Designing a minibinder against a DinB-like protein

The target is a DinB-like domain-containing protein from Flavobacteriales, and the starting design is a helical binder of 68 residues.

Target sequence: MNFDIEKSIEVLERTPLTIEALLDGLSKDWIYSVEEGEKWSVHRVVSHLIYGERTTWTPRLEMIMSNFPTKEFEPTDDVEEHFAKMESKSIRELIFQLKYLREINIDIVQAYNISSDDLNSTATHPELGVVTLKELLATWVVHDMAHLSQIARIMAKKFGEDVGPWKDQLGILNQ

Starting design: DRETRLEILRAIREALIEMIYENPEEVIEKLKEALKDIASRNNLPFPEDLKERWLAKMKEYAKVLEED

Co-folded model of the target and the binder:
């Protein structure tokens, strides 16, 4: 399948709904516990997705689409403050933050009426060098999929010993 | 027209972010004033359906933020 902005938006608009369907109403053991070998709880993964909505996707898209003479992505310096603020929030509140921030960010993307020529427009990433709008939008989709996979793996591993002899047949348990 | 629509959407986005850190009801009231100013400055019809949809969503969001 070739890259297509409408197909990207299809996925992007669904990620918060998928997370809501999976996580809303779950007990705190699913949401907060950190299993051996994992760095983050499910709660922290969702908090990280919210940070991306604040700092990454539409700010970088707007830099690429801007008329600035120099187009460089700005580094962020408030990641620790963000996580400290989010730690006290319920998963339900994080789901609502993610849903509404994603929706407004998609409204902004659509308001640009991005053309096929716009997909080749560029800005400079401080570590990766020159990147295109197409690469940014594709990365947004893949980033969603990576963190959905991470959430699934965290949850699966909570029963990693309880599956008994099936453990070696379940690849998600050996990641 | 595109620029005015983007200005409105950016104002809504900044308000949604600010609601995480500040009093949500004060943020919503401040946004209402900003939207009036944007519409007035641009001498364009205000997109009432966009305003109504997003204000309703932000009131729902404010309730969730305050319950926690």
């Amino acid at each position: 399948m070739n890259f297509d902005i409408e197909k990207s938006i299809e996925v992007l608009e669904r990620t918060p709904l998928t997370i809501e369907a999976l996580l809303d109403g779950l007990s705190k053991d699913w949401i907060y516990s950190v299993e051996e070998g994992e760095k983050w709880s499910v709660h922290r993964v969702v908090s990280h997705l919210i940070y991306g909505e604040r700092t990454t996707w539409t700010p970088r898209l707007e830099m690429i689409m801007s008329n600035f003479p120099t187009k460089e992505f700005e580094p962020t310096d408030d990641v620790e403050e963000h996580f400290a603020k989010m730690e006290s929030k319920s998963i339900r509140e994080l789901i609502f933050q993610l849903k509404y921030l994603r929706e407004i960010n998609i409204d902004i993307v659509q308001a640009y009426n991005i053309s096929s020529d716009d997909l080749n427009s560029t800005a400079t990433h401080p570590e990766l060098g020159v990147v295109t709008l197409k690469e940014l939008l594709a990365t947004w989709v893949v980033h969603d999929m990576a963190h959905l996979s991470q959430i699934a793996r965290i949850m699966a591993k909570k029963f990693g010993e309880d599956v008994g002899p099936w453990k070696d047949q379940l690849g998600i348990l050996n990641q | 027209d595109r620029e005015t629509r983007l200005e409105i959407l950016r104002a809504i986005r900044e308000a949604l972010i600010e609601m995480i850190y500040e009093n949500p009801e004060e943020v919503i009231e401040k946004l209402k004033e900003a939207l009036k100013d944007i519409a007035s400055r641009n001498n364009l019809p205000f997109p009432e359906d966009l305003k109504e949809r997003w204000l309703a969503k932000m009131k729902e969001y404010a309730k969730v933020l305050e319950e926690d």

The binder lays its first and third helices against a mostly helical face of the target. On helix 1, L9, I12 and L16 gather around target I104, R13 hydrogen bonds into a polar site near target T58, and R2 and L6 cover target A111 and Y112. On helix 3, W54, K57 and Y61 line up against target Y100. All structures and effects described here come from computation, with no experimental measurement. Each variant is compared with its parent, the best design up to that point, and mutations always refer to the binder.

L6Q/I12V comes out far behind in the prediction. Binder L6 rests on target A111 and Y112, which the polar glutamine only grazes. The valine still reaches target I104, though with one carbon fewer. Thinner hydrophobic packing at either site could explain the loss.

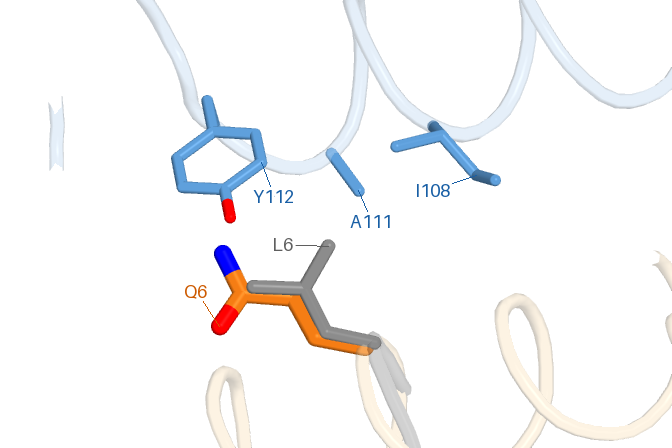
L6Q beside target I108, A111 and Y112, with the old side chain in gray, the new one in orange and target residues in blue. The close-ups each come from a single predicted structure, whose polar contacts are dashed; only those that persist from model to model count as bonds in the text.

R13I/Y21L is predicted to be severely damaging, and the complex can no longer be modelled with confidence. In the parent, R13 hydrogen bonds to target T58 and N105 and to the backbone of target E53 and R54, while binder Y21 bonds to target R54. Neither new side chain can form hydrogen bonds, so the binder may have lost what holds it in register.

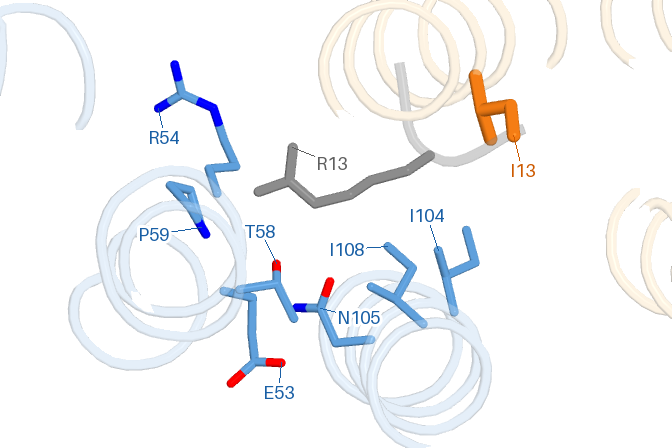
R13I with target E53, R54, T58, P59, I104, N105 and I108.

Y61V/V64W comes out behind in the prediction. The ring of binder Y61 spans target F96, Q97 and Y100, whereas valine keeps only Y100. The tryptophan adds target R92 and E93 to its contact with F96, but several neighboring contacts disappear. Extra bulk near the helix end apparently does not make up for these losses.

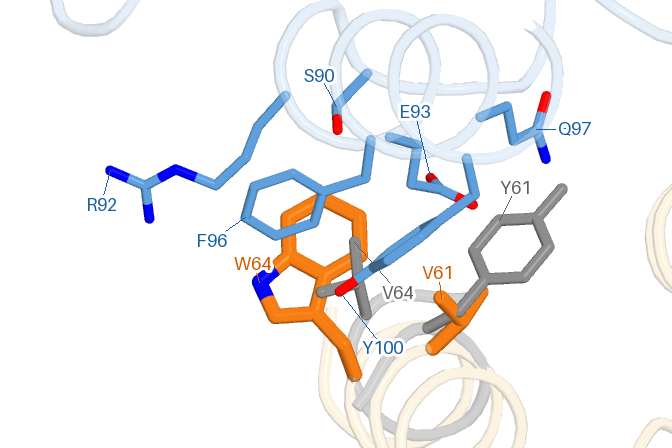
Y61V and V64W near target S90, R92, E93, F96, Q97 and Y100.

For L6R/Y21L, the predicted damage is large. The arginine stays against target A111 and Y112 and bonds to the A111 backbone, but binder R2 loses its hold on target Y112. The leucine still touches target K85 and lacks the tyrosine's bond to target R54. Either mutation could be responsible.

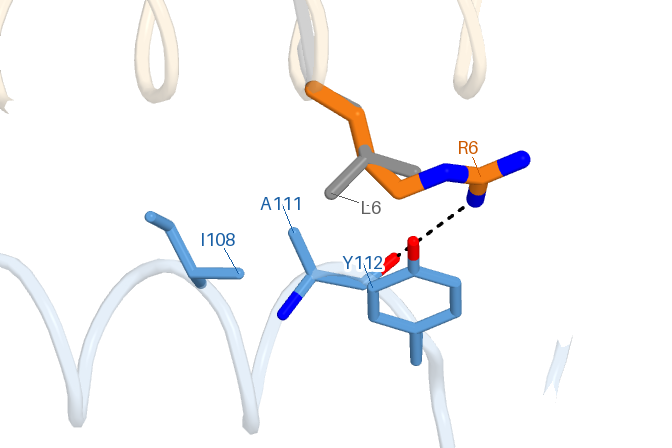
L6R next to target I108, A111 and Y112.

L6V/Y21L falls far behind the parent in the prediction. Valine preserves the contacts with target A111 and Y112, while the leucine only skims target R54, K85 and M86. Every variant carrying Y21L has fared badly, which casts suspicion on it, although it never appears alone.

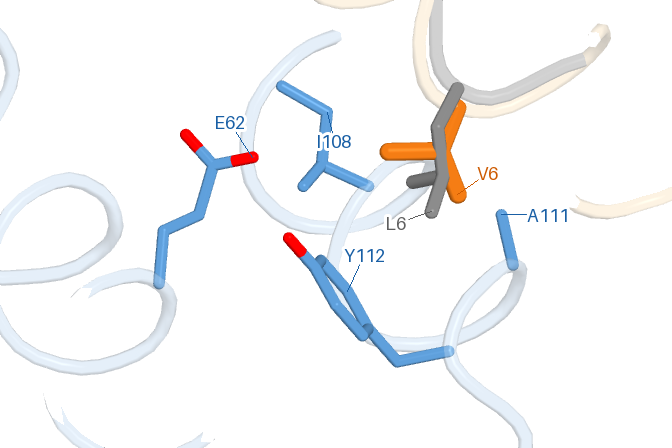
L6V with target E62, I108, A111 and Y112.

R13Y/K57I is predicted to be strongly damaging. Tyrosine keeps the bonds to the backbone of target E53 and R54 but misses those to target T58 and N105. The isoleucine remains on target Y100 and gives up the lysine's salt bridge to target E103. Both mutations remove a positive charge and its polar contacts, a plausible source of the loss.

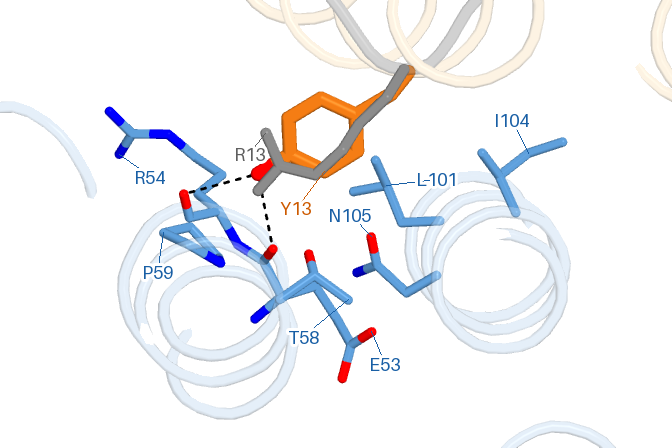
R13Y among target E53, R54, T58, P59, L101, I104 and N105.

R13K/L44V comes out ahead in the prediction and becomes the parent. Lysine retains the hydrogen bonds to target T58, N105 and the E53 backbone, and packs against target I104 and N105, though it lets go of target R54, P59 and I108. Its flexible chain and compact charged tip may suit this site. Binder position 44 lies in a loop with no lasting target contact before or after, but an indirect contribution cannot be excluded.

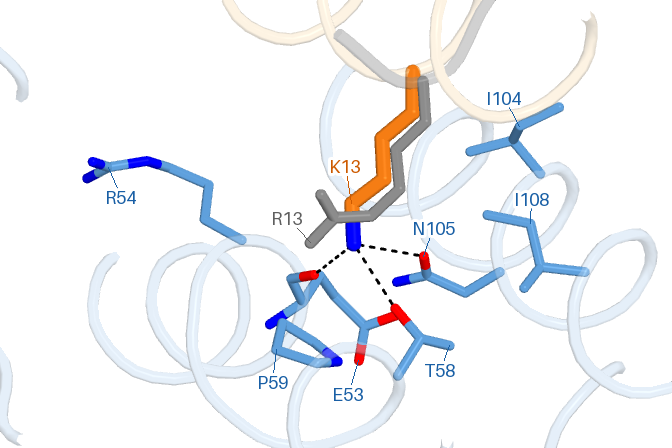
R13K with target E53, R54, T58, P59, I104, N105 and I108.

Y21W/D68N is predicted to be tolerated, with no clear gain, and the parent is kept. In this parent, binder Y21 only packs against target K85, so it has no bond to target R54 to lose. Tryptophan extends the contact to target M86 and K89 without evident benefit, and binder residue 68 stays at the fringe of the interface.

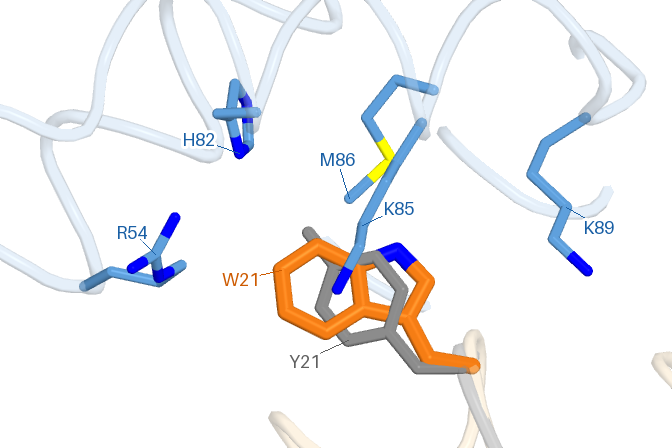
Y21W beside target R54, H82, K85, M86 and K89.

The prediction puts K57Y/Y61N far behind. Tyrosine at 57 keeps target Y100 but cannot form the salt bridge to target E103. The small, polar asparagine touches target F96 and leaves Q97 and Y100. Helix 3 thus loses both a charge pair and aromatic packing, and each may contribute.

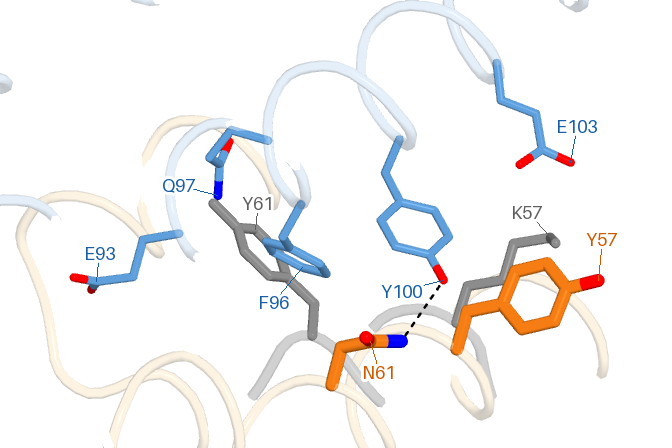
K57Y and Y61N facing target E93, F96, Q97, Y100 and E103.

L9I/E60L is predicted to be damaging. Isoleucine meets the same target residues as the leucine did, I104, D107 and I108. At binder position 60, a hydrogen bond to target Y100 is exchanged for packing on target F96. That bond may matter, or the branched isoleucine may fit the helix less well.

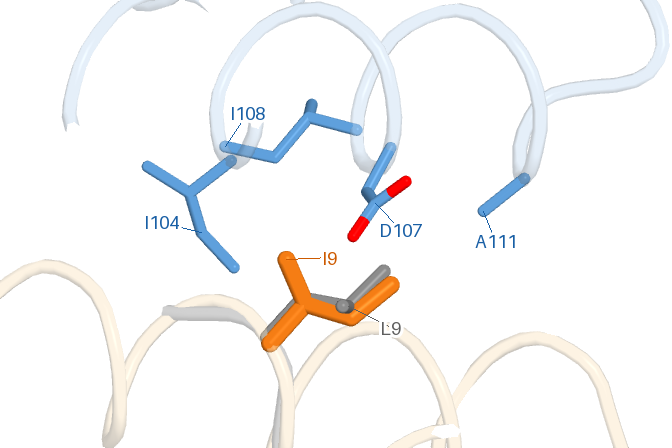
L9I against target I104, D107, I108 and A111.

R2N/R10E comes out behind in the prediction. Binder R2 covers target A111 and Y112 and bonds to the Y112 backbone, whereas the short asparagine hardly reaches the target. Binder R10 forms a salt bridge with target E62 and a hydrogen bond to target Y112. Glutamate loses both and sets a negative charge beside E62, probably causing repulsion.

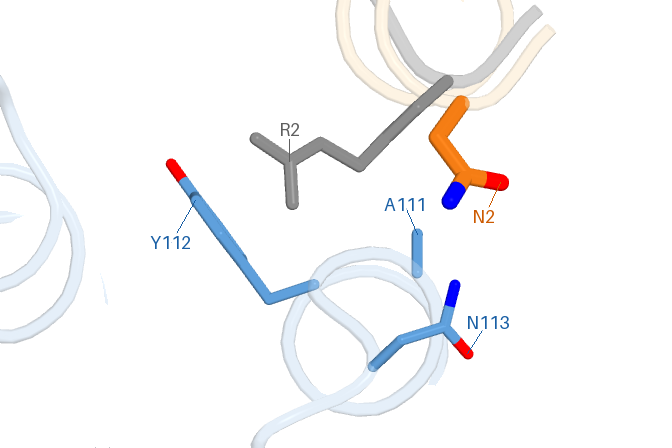
R2N near target A111, Y112 and N113.

W54T/Y61W also trails the parent in the prediction. Binder W54 lies across target Y100, E103 and I104 and hydrogen bonds to target D107, while threonine makes no lasting contact. The new tryptophan at 61 retains target Q97 and Y100 but loses F96. The vacated surface at binder position 54 is the likelier cause, though the pair does not isolate it.

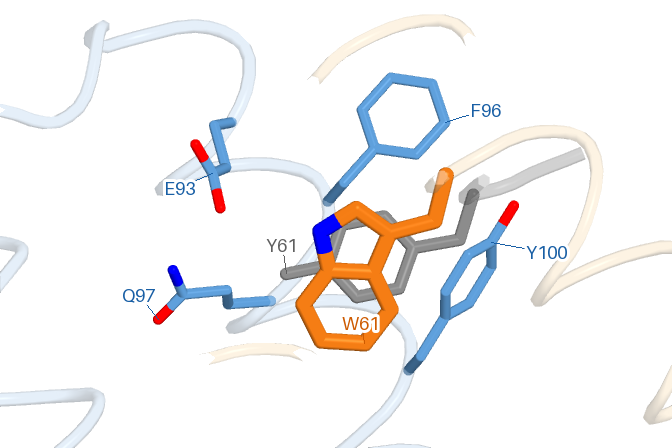
Y61W with target E93, F96, Q97 and Y100.

L50F/D68S is predicted to be advantageous and is carried forward into the new parent. Serine settles against target E93, which the aspartate only brushed, and removes a negative side chain from beside that glutamate. Binder residue 50 has no stable target contact in either form, but might adjust how the helices sit, since binder R5 now reaches target A111 and binder I17 reaches target L101. Charge relief alone is a doubtful explanation, because the variant with D68N brought no gain.

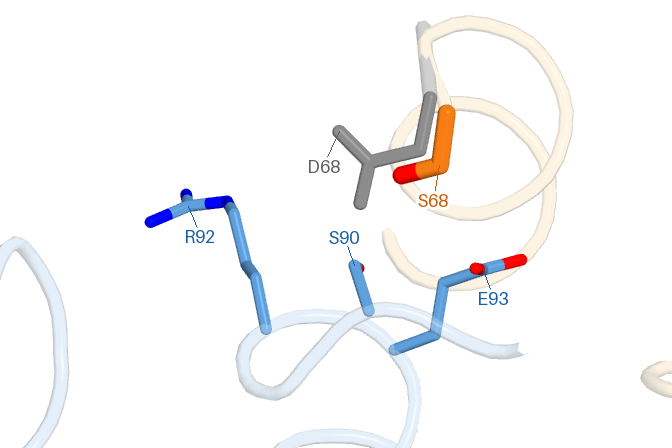
D68S beside target S90, R92 and E93.

L9P/I20L comes out far behind in the prediction. The binder shifts on the target, and both positions lose their contacts, 9 with target I104, D107 and I108, and 20 with target M86, K89, E93 and Q97. Proline lacks the backbone NH that a helix needs, so distortion of helix 1 is a likely cause.

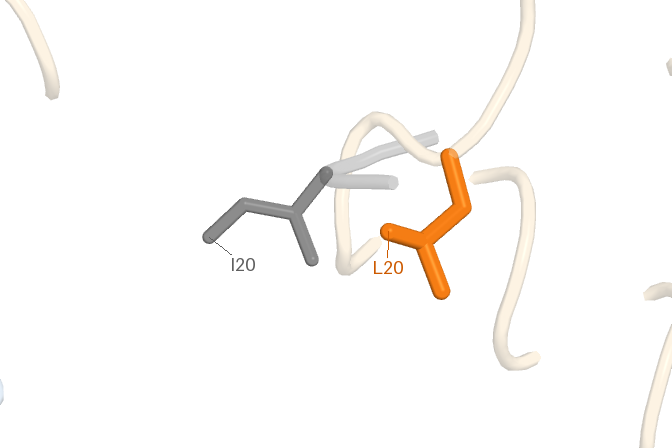
I20L, with the old binder laid onto the new pose and no target residue close enough to be drawn.

I20L/L65I is predicted to be tolerated, coming out about level, so the parent stays. Leucine at 20 reproduces the isoleucine's contacts, including the backbone hydrogen bond to target K89, while residue 65 loosens its contact with target E93. This supports proline as the main problem in the preceding variant.

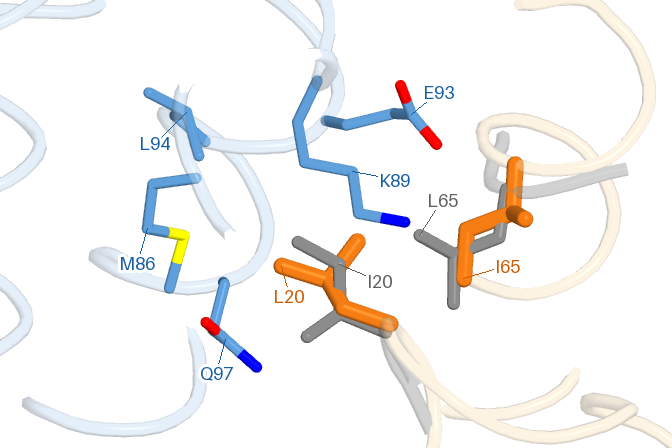
I20L and L65I with target M86, K89, E93, L94 and Q97.

Y21E/K63R makes little difference in the prediction and is not adopted. Glutamate lies against target K85 as the tyrosine did, and binder position 63 has no persistent target contact with either side chain. In this parent, position 21 does not seem to need an aromatic ring.

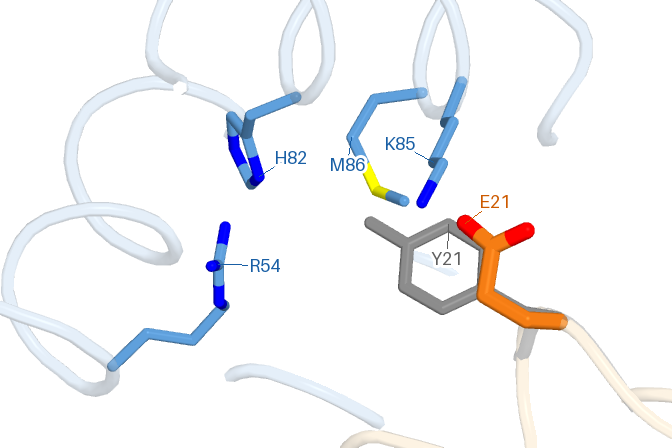
Y21E near target R54, H82, K85 and M86.

R10K/L16E is predicted to be highly damaging. Lysine preserves the salt bridge to target E62 but drops the hydrogen bond to target Y112. Glutamate gains a salt bridge to target R54 and still touches target Y100, yet loses the leucine's contact with target I104. Placing a charge in this hydrophobic patch probably costs more than the new pairing returns.

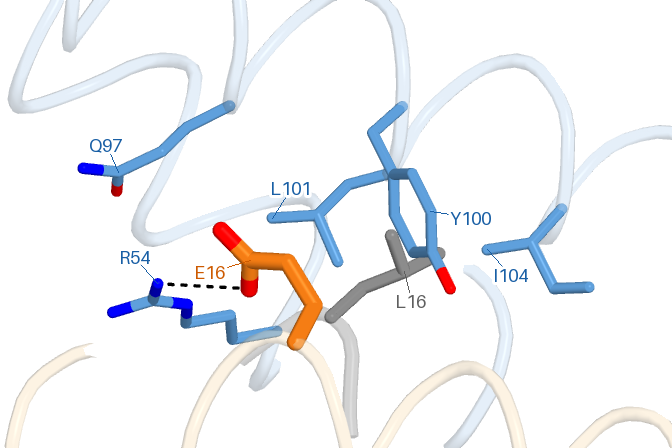
L16E among target R54, Q97, Y100, L101 and I104.

I12P/K57I ends up far behind in the prediction. The proline loses contact with target I104, as do binder L9 and L16, suggesting a disturbed helix. The isoleucine packs against target Y100 and E103 but forfeits the salt bridge, which may add to the damage.

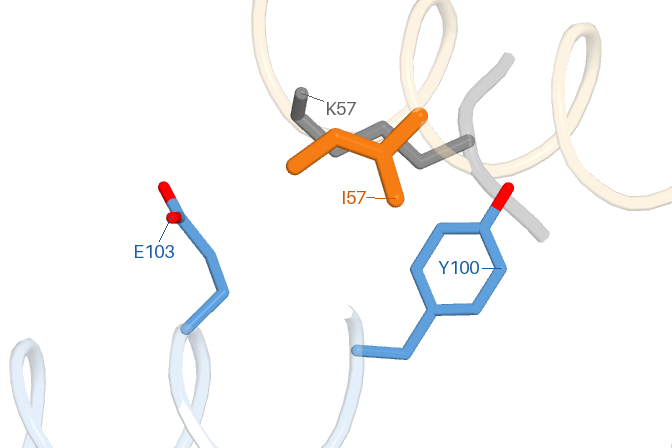
K57I against target Y100 and E103.

The best design overall carries R13K/L44V/L50F/D68S. It comes out ahead of the starting design in the prediction, and its interface is modelled with confidence.

Final design: DRETRLEILRAIKEALIEMIYENPEEVIEKLKEALKDIASRNNVPFPEDFKERWLAKMKEYAKVLEES

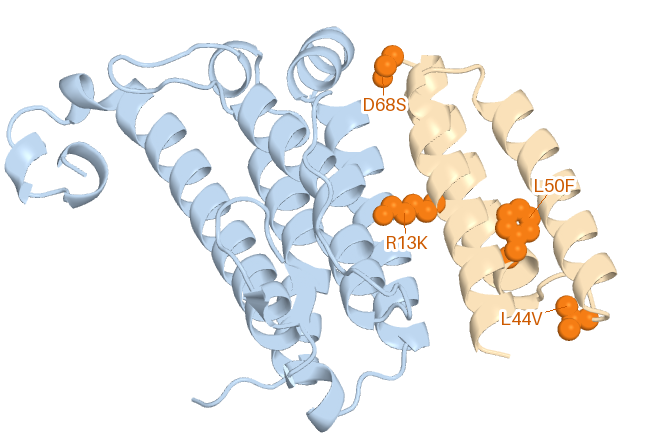
The final complex, with the target in pale blue, the binder in pale orange and side chains that differ from the start as orange spheres.

Because the mutations came in pairs, preferences at single positions remain inferences. The predictions favor an unbroken helix 1 with aliphatic side chains at binder positions 9, 12 and 16 around target I104, and leucine at 6 against target A111 and Y112. Binder position 13 appears to need a long, positive hydrogen bond donor for target T58, N105 and the E53 backbone, with lysine present in the best design. On helix 3, they favor tryptophan at 54 and tyrosine at 61 over the target surface around Y100.

Around this core, the predictions favor binder R2 at target Y112, binder R10 at target E62, binder K57 at target E103 and binder E60 at target Y100, with a small neutral residue at binder position 68 near target E93. Binder positions 20, 63 and 65 accept conservative changes, and 21 accepts tryptophan or glutamate in the later parents, although variants with leucine there fared badly. The changes to avoid, by these predictions, are proline within helix 1, charge in the hydrophobic core, small replacements for the aromatic side chains of helix 3, and loss of the positive partners for the target's glutamates.